Designing a nanobody against an AraC/XylS-type helix-turn-helix protein

The target, an HTH araC/xylS-type domain-containing protein from Alphaproteobacteria: MNSPTSLLPDIEDLMPDVERAQQYIGAHLDDAMTVGDVAAAAGVAHRTLYKHFHDTRGTSPMRYARDCRFAEVREALLQACPQDTVTTIAVQWGFCHLGRFSVEYRRRYGERPSETLRRGCPA

The starting nanobody: QVQLQESGGGLVQAGGSLRLSCAASGSISYGHNMGWYRQAPGKQRELVAVINFVDTSYADSVKGRFTISRDNAKNTVYLQMDSLRPEDTAVYYCNAFRIGRSGQDYWGQGTQVTVSS

Predicted complex (target, then binder):
């Protein structure tokens, strides 16, 4: 007897190496990271990593890492202390071109990083 | 904690269209990717489409026929399925994935789509 609710959906053929890659990425978001590092942590060749990541998550490993860094920056902006700035928070998460960062942040979130910061730390 | 509820499945003839909806309860933050997966009888679950904010990605088998979109005001993601084929027959699952340091998947219970020839 088949019951979809008793069998949680998963992508088991691709899950273990993508899972290892995602765990590695999540643990190293505030550090330098190469696709070689991620592939080694996943235990697969670069081509296999890209294919499995695409088939499982619809993105590339390094684009996923960048997306994670934006999410962490936004959380940090929302919980900022009064002495924090957009610059100090963005640099902590590896963004070194702040003009490009701000443009992409606004594209993703519909507001500038400074506007998010203000809501987390009202004047 | 996110709970997902799919709707819009059913029986349709080949060449027809369906629109799936996934209403999220709980807080969907900007830190979640939303997606649709499907599982046909005897096959493994596969990605159909994913959307994060403005970026979308599709499985090759559905490009040009399916469109994912979302309505942030209604906390809902949609899958418009056009030019349906019998091989699109599957249970379709909504997924939310929290990206970041601690990624976490949330799944709906699925909605059946059946495409008759």
């Amino acid at each position: 007897m088949n019951s979809p609710t008793s069998l949680l959906p998963d992508i088991e053929d691709l899950m273990p190496d993508v899972e290892r890659a995602q765990q590695y990425i999540g643990a190293h978001l505030d550090d330098a990271m190469t696709v070689g590092d991620v592939a080694a942590a996943a235990g697969v060749a670069h081509r296999t990593l890209y294919k499995h990541f695409h088939d499982t998550r619809g993105t590339s490993p390094m684009r996923y890492a960048r997306d994670c860094r934006f999410a962490e920056v936004r959380e940090a902006l929302l919980q900022a202390c009064p002495q924090d700035t957009v610059t100090t928070i963005a640099v902590q998460w590896g963004f070194c071109h702040l003009g490009r960062f701000s443009v992409e942040y606004r594209r993703r979130y519909g507001e500038r990083p400074s506007e998010t910061l203000r809501r987390g730390c009202p004047a | 904690q996110v709970q997902l509820q799919e709707s819009g499945g059913g029986l349709v003839q080949a060449g027809g269209s369906l629109r799936l909806s996934c209403a999220a309860s709980g807080s969907i933050s900007y830190g979640h990717n939303m997606g649709w997966y499907r599982q046909a009888p005897g096959k493994q679950r596969e990605l159909v489409a994913v959307i994060n904010f403005v970026d979308t990605s599709y499985a090759d088998s559905v490009k040009g026929r399916f469109t994912i979109s979302r309505d942030n005001a209604k906390n809902t993601v949609y899958l418009q399925m056009d030019s349906l084929r019998p091989e699109d027959t599957a249970v379709y699952y909504c997924n939310a994935f929290r990206i970041g340091r601690s990624g976490q998947d949330y799944w709906g219970q699925g909605t059946q789509v059946t495409v008759s020839s």

The site is mostly helical. The nanobody's CDR3 lies against target R57 and the stretch from Y64 to E72, CDR1 and CDR2 reach target R108 and Y109, and the framework meets target P9 and T56. Residues are numbered sequentially along each chain, without an antibody scheme, and mutations are always in the nanobody. All structures are computed, and every effect comes from a model's assessment of the interface, not from measurement.

1. What happens with I99L, in a CDR3 residue that rests against target Y64, D67 and A71? Predicted affinity is higher than for the starting design, and this candidate becomes the current lead. Leucine keeps Y64 and D67 and trades A71 for C68, while framework R45 and W107 lose their packing on target P9. Moving the side chain's branch farther from the backbone probably gives a better fit to this helix.

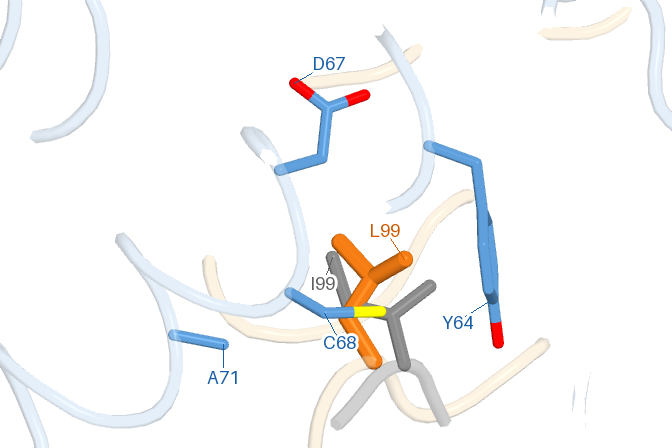
I99L beside target Y64, D67, C68 and A71, with the old side chain gray, the new one orange and target residues blue. Each close-up shows one of several predicted models, with close polar atoms joined by dashes; the discussion ignores those that don't recur across predictions.

2. Next door, G100 only grazes target G26, L29, C68, A71 and E72, so what does G100H do? It lowers predicted affinity, and the current lead stands. Histidine merely brushes target Y64, C68 and E72, and the nanobody's R101 stops packing on E72. The loop may need glycine's small size or backbone freedom here.

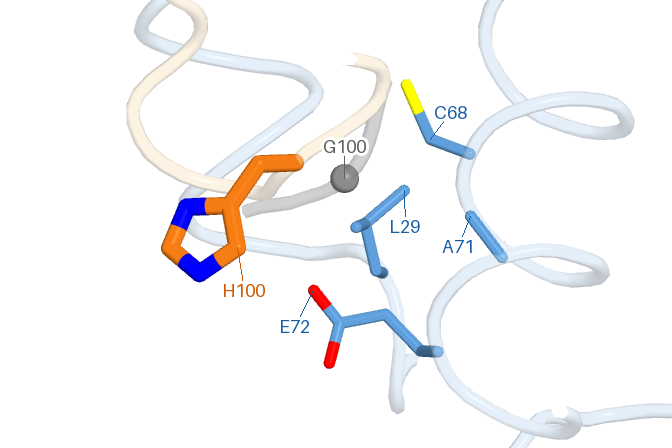
G100H with target L29, C68, A71 and E72.

3. In CDR2, the nanobody's D55 forms a salt bridge with target R107. How does D55T fare? Predicted affinity is essentially unchanged, and the mutation is not kept. Threonine makes no lasting contact with the target, so the bridge seems to contribute little, perhaps because water competes well for both charges.

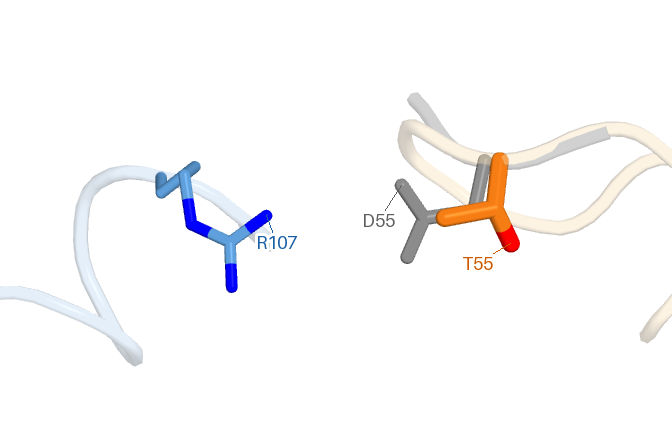
D55T with target R107.

4. What about F97D together with R101H? F97 packs against target R57 and Y64, while R101 lies on target W93 and E72, holding the latter by a salt bridge and a backbone hydrogen bond. The candidate is about level in predicted affinity, so the current lead stays. D97 retains the packing and adds a salt bridge to R57 and a hydrogen bond to Y64, whereas H101 hardly reaches E72. A gain at 97 may offset a loss at 101, though the pair cannot establish that.

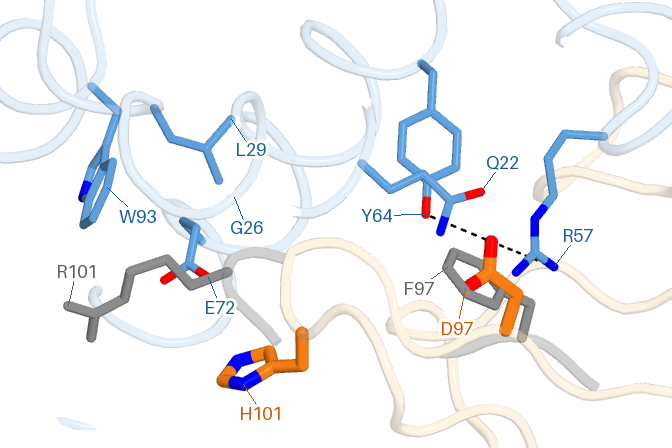
F97D and R101H with target Q22, G26, L29, R57, Y64, E72 and W93.

5. Suppose D55E lengthens the acid paired with target R107, and G100V replaces the glycine skimming the target around C68: what follows? Predicted affinity is far lower, and both are dropped. E55 loses the bridge and just brushes target R63, and V100 just brushes target Y64. Since losing that bridge was harmless before, and histidine at 100 was costly, valine is the likelier cause.

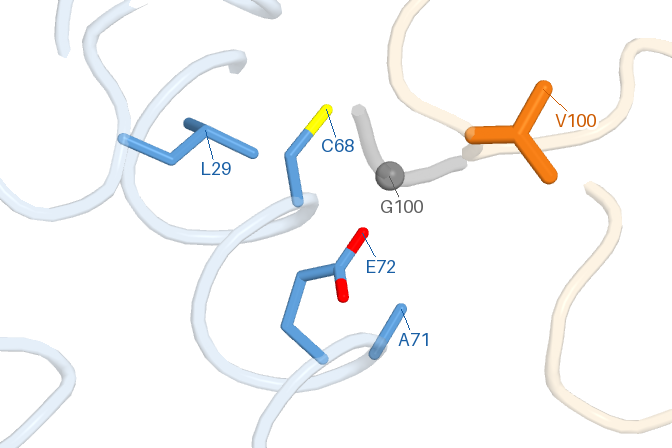
G100V with target L29, C68, A71 and E72.

6. Y30 in CDR1 leans on target Y109, and L99 on target Y64, D67 and C68. What is the effect of Y30F with L99V? This candidate has lower predicted affinity than the current lead. F30 still meets Y109, but the shorter V99 no longer reaches Y64. That lost packing is a plausible cause, although a cost from removing the tyrosine hydroxyl cannot be excluded.

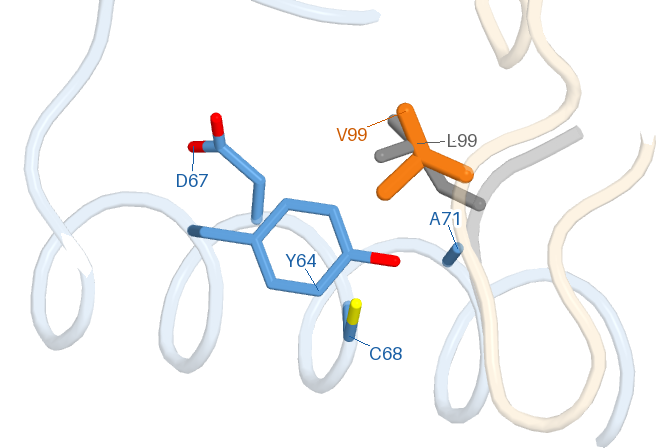
L99V with target Y64, D67, C68 and A71.

7. How does the model respond to N95S, at a CDR3 residue in only faint contact with target R57? Predicted affinity comes out lower, so asparagine stays. Serine has no persistent target contact, and framework R45 and W107 return to target P9. The contacts do not really explain the drop; asparagine may help support the loop.

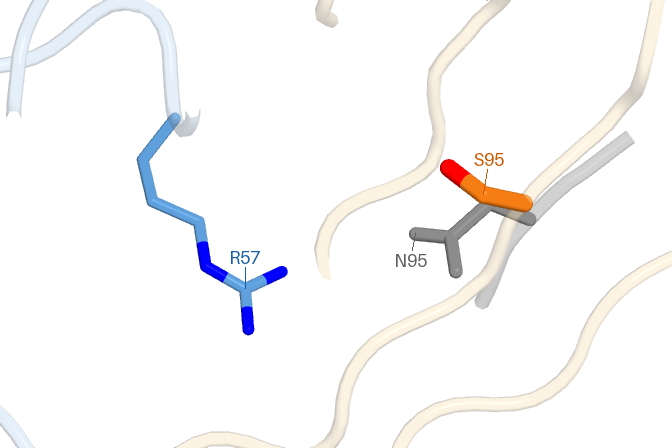
N95S with target R57.

8. In CDR2, F53 packs against target R108 and V54 against target R107. Where do F53L and V54T take the design? Predicted affinity holds about steady, and neither is carried forward. Both keep their partners, with L53 adding target Y109 and T54 adding R108. This patch apparently accepts some variety in the side chains lying along its arginines, and extra contacts need not bring a gain.

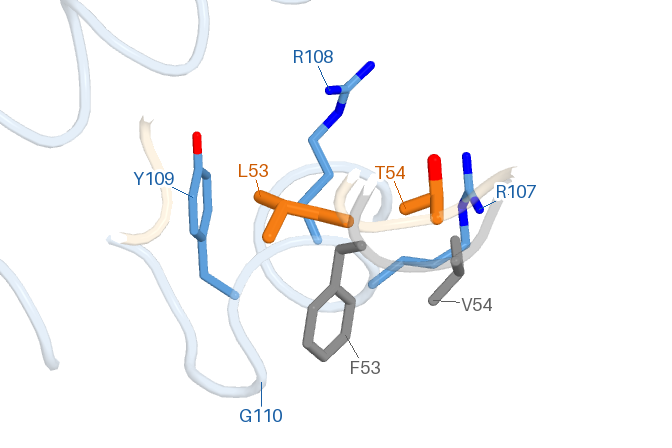
F53L and V54T with target R107, R108, Y109 and G110.

9. What comes of combining Y30V, at the residue on target Y109, with D105Y, at the CDR3 aspartate that forms a salt bridge with target R57? The result is a much lower predicted affinity. V30 still touches Y109. Y105 packs on target L14 and R57 and hydrogen-bonds to R57, but the charge pair is gone, as is the packing of the nanobody's F97 on that arginine. A neutral hydrogen bond may be a poor substitute for the bridge, though Y30V could share the blame.

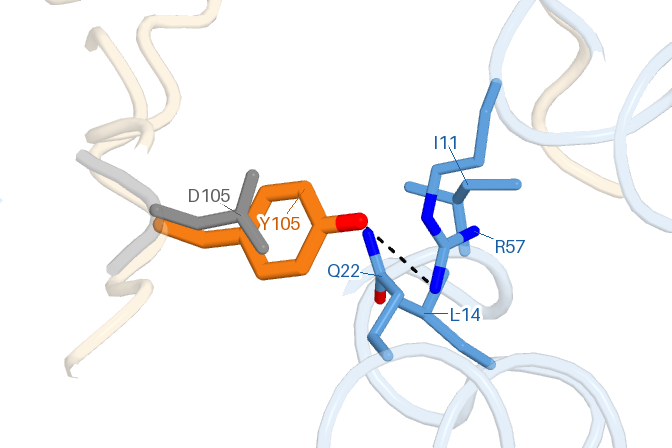
D105Y with target I11, L14, Q22 and R57.

10. And if V54I enlarges the residue against target R107, while D105L swaps the partner of target R57 for a hydrocarbon? Predicted affinity is far lower, and the current lead remains. I54 keeps its contact, but L105 finds no stable partner, and the nanobody's F97 leaves R57 for target Q22. A new salt bridge from R101 to target D30 does not rescue the candidate. Suspicion again falls on the missing charge at 105.

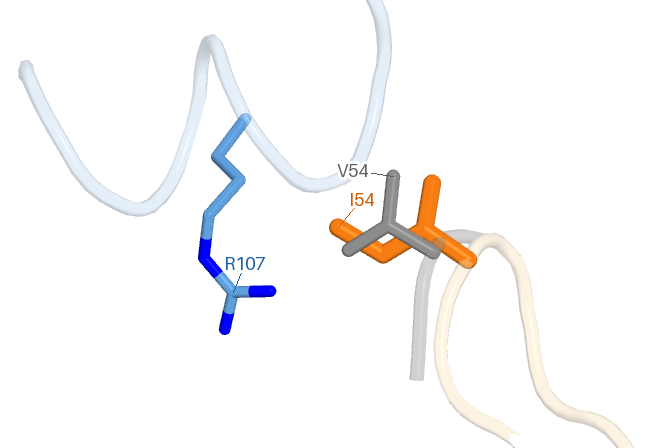
V54I with target R107.

11. D55G removes the side chain bridging to target R107, and F97P replaces the ring lying on target R57 and Y64. What does the pair do? It leaves predicted affinity much lower. The nanobody shifts on the target: G55 makes no regular contact, P97 scarcely meets R57, and the nanobody's S57 loses its hold on target G58. Proline probably does most of the harm, since it offers little packing surface and restricts the backbone.

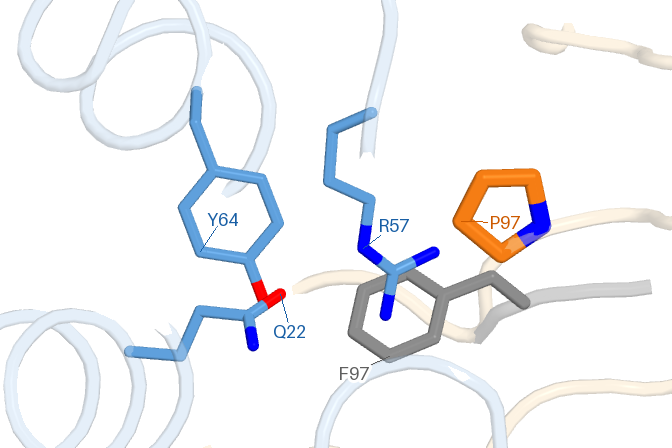
F97P with target Q22, R57 and Y64.

12. How do Y30R and L99I perform, one at the contact with target Y109 and the other at the leucine on target Y64, D67 and C68? Predicted affinity falls far below that of the current lead. R30 packs on target R108 and Y109, while I99 touches D67, C68 and A71 but misses Y64. Undoing the first candidate's mutation likely explains at least part of the loss, which leaves the arginine's own effect unclear.

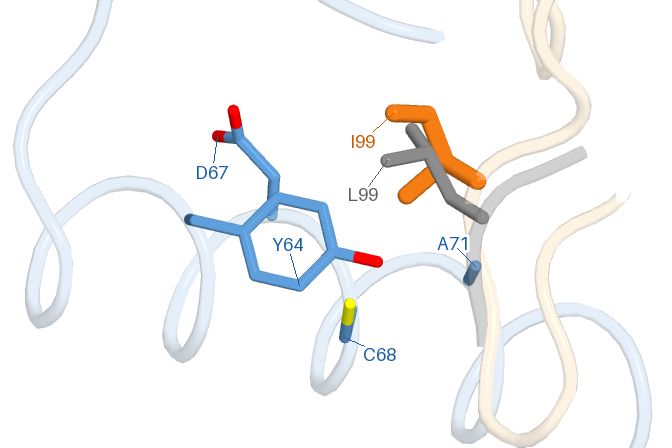
L99I with target Y64, D67, C68 and A71.

13. Now take F53I, at the ring against target R108, with D105V, at the salt bridge to target R57: which way does it go? Predicted affinity is much lower. I53 packs on R108 and Y109, as leucine did without evident harm, whereas V105 has no consistent target contact. Each candidate lacking D105 has suffered badly, which points to that aspartate even though it was never mutated alone.

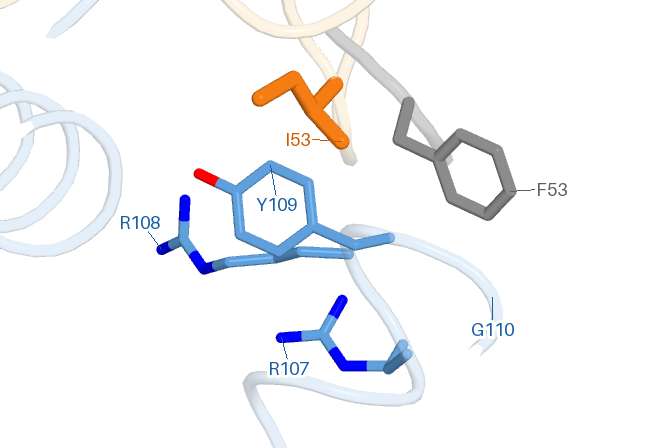
F53I with target R107, R108, Y109 and G110.

14. G31 in CDR1 has no stable target contact, and F97 sits against target R57 and Y64. What do G31S and F97Y bring? Predicted affinity is higher, and this candidate takes over as the current lead. Y97 preserves the ring's packing and adds hydrogen bonds to target Q22 and Y64, while S31 remains without a steady partner. The new hydroxyl at 97 is the visible explanation, but serine could also be shaping CDR1.

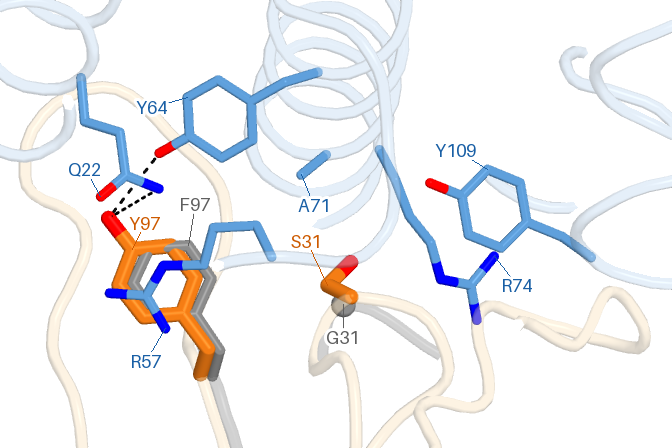
F97Y and G31S with target Q22, R57, Y64, A71, R74 and Y109.

15. In the current lead, the nanobody's D55 pairs with target R63 and R107, and R101 pairs with target D30 while lying on target E72 and W93. What happens under D55T and R101L? The candidate is lower in predicted affinity and is set aside. L101 keeps the packing and its backbone hydrogen bond to E72 but cannot form the salt bridge, and T55 loses both arginines. D55T was neutral earlier, which suggests that the charge at 101 matters, although D55 now has more to lose.

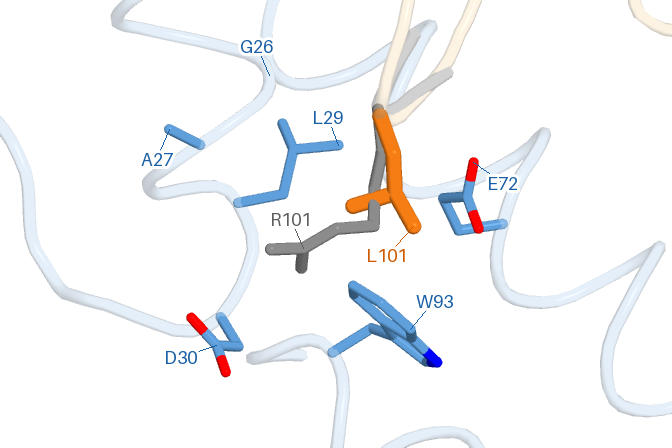
R101L with target G26, A27, L29, D30, E72 and W93.

16. What if Y30R, at the tyrosine on target Y109, is joined by N33E, at a CDR1 residue with no regular target contact? Predicted affinity is higher, making this the current lead. R30 stays on Y109 and hydrogen-bonds to the backbone of target R108, and the nanobody's S31 now packs on target A71 and hydrogen-bonds to Y109. Yet E33 sits near the like charge of target D67, and the nanobody's N52 loses its hydrogen bond to that residue. A better seated CDR1 may outweigh these costs, but neither mutation can be credited alone.

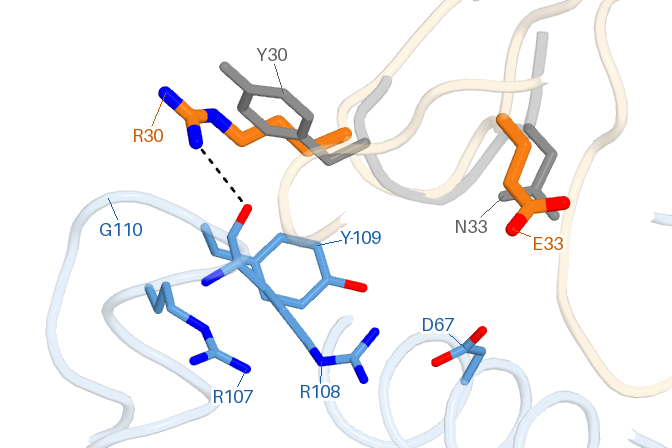
Y30R and N33E with target D67, R107, R108, Y109 and G110.

17. What does S31G do to the serine that touches target A71 and hydrogen-bonds to target Y109? It gives a lower predicted affinity, so serine is retained. Glycine loses both interactions and only skims Y109, and new framework packing on target I11 does not compensate. This single mutation shows that serine contributes in the current lead, probably by tying CDR1 to the target.

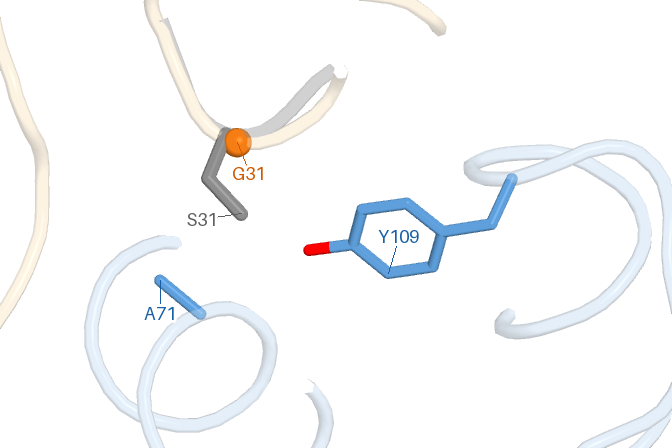
S31G with target A71 and Y109.

The best design overall is candidate 16, carrying Y30R, G31S, N33E, F97Y and I99L. Its predicted affinity is far higher than the starting nanobody's, and its interface is modelled with confidence.

Its sequence: QVQLQESGGGLVQAGGSLRLSCAASGSISRSHEMGWYRQAPGKQRELVAVINFVDTSYADSVKGRFTISRDNAKNTVYLQMDSLRPEDTAVYYCNAYRLGRSGQDYWGQGTQVTVSS

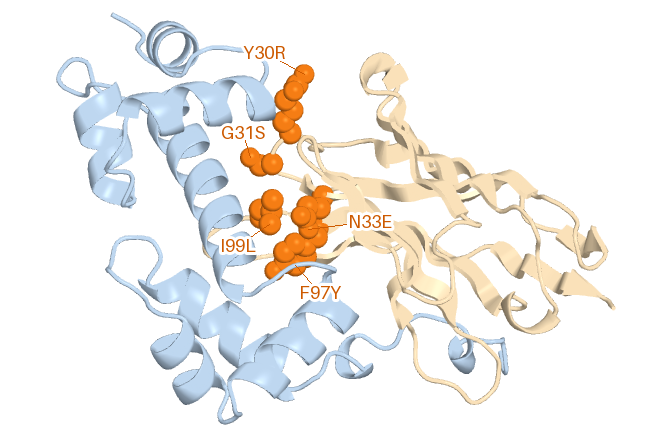
The whole final complex, with the target pale blue, the nanobody pale orange and side chains that differ from the start as orange spheres.

So what does this target want from a binder? In CDR3, the predictions favor aspartate at 105 to pair with target R57, tyrosine at 97 to pack on R57 and Y64 and hydrogen-bond to Q22 and Y64, and leucine at 99 against Y64, D67 and C68. They also support keeping N95, G100 and, less certainly, R101 on target E72 and W93. In CDR1 they favor serine at 31 beside target A71 and Y109, with R30 and E33 supported only as a pair. CDR2 positions 53 to 55 appear more forgiving. The changes to avoid, several judged only in combination, are an uncharged residue at 105, proline at 97, valine or isoleucine at 99, and added bulk at 100.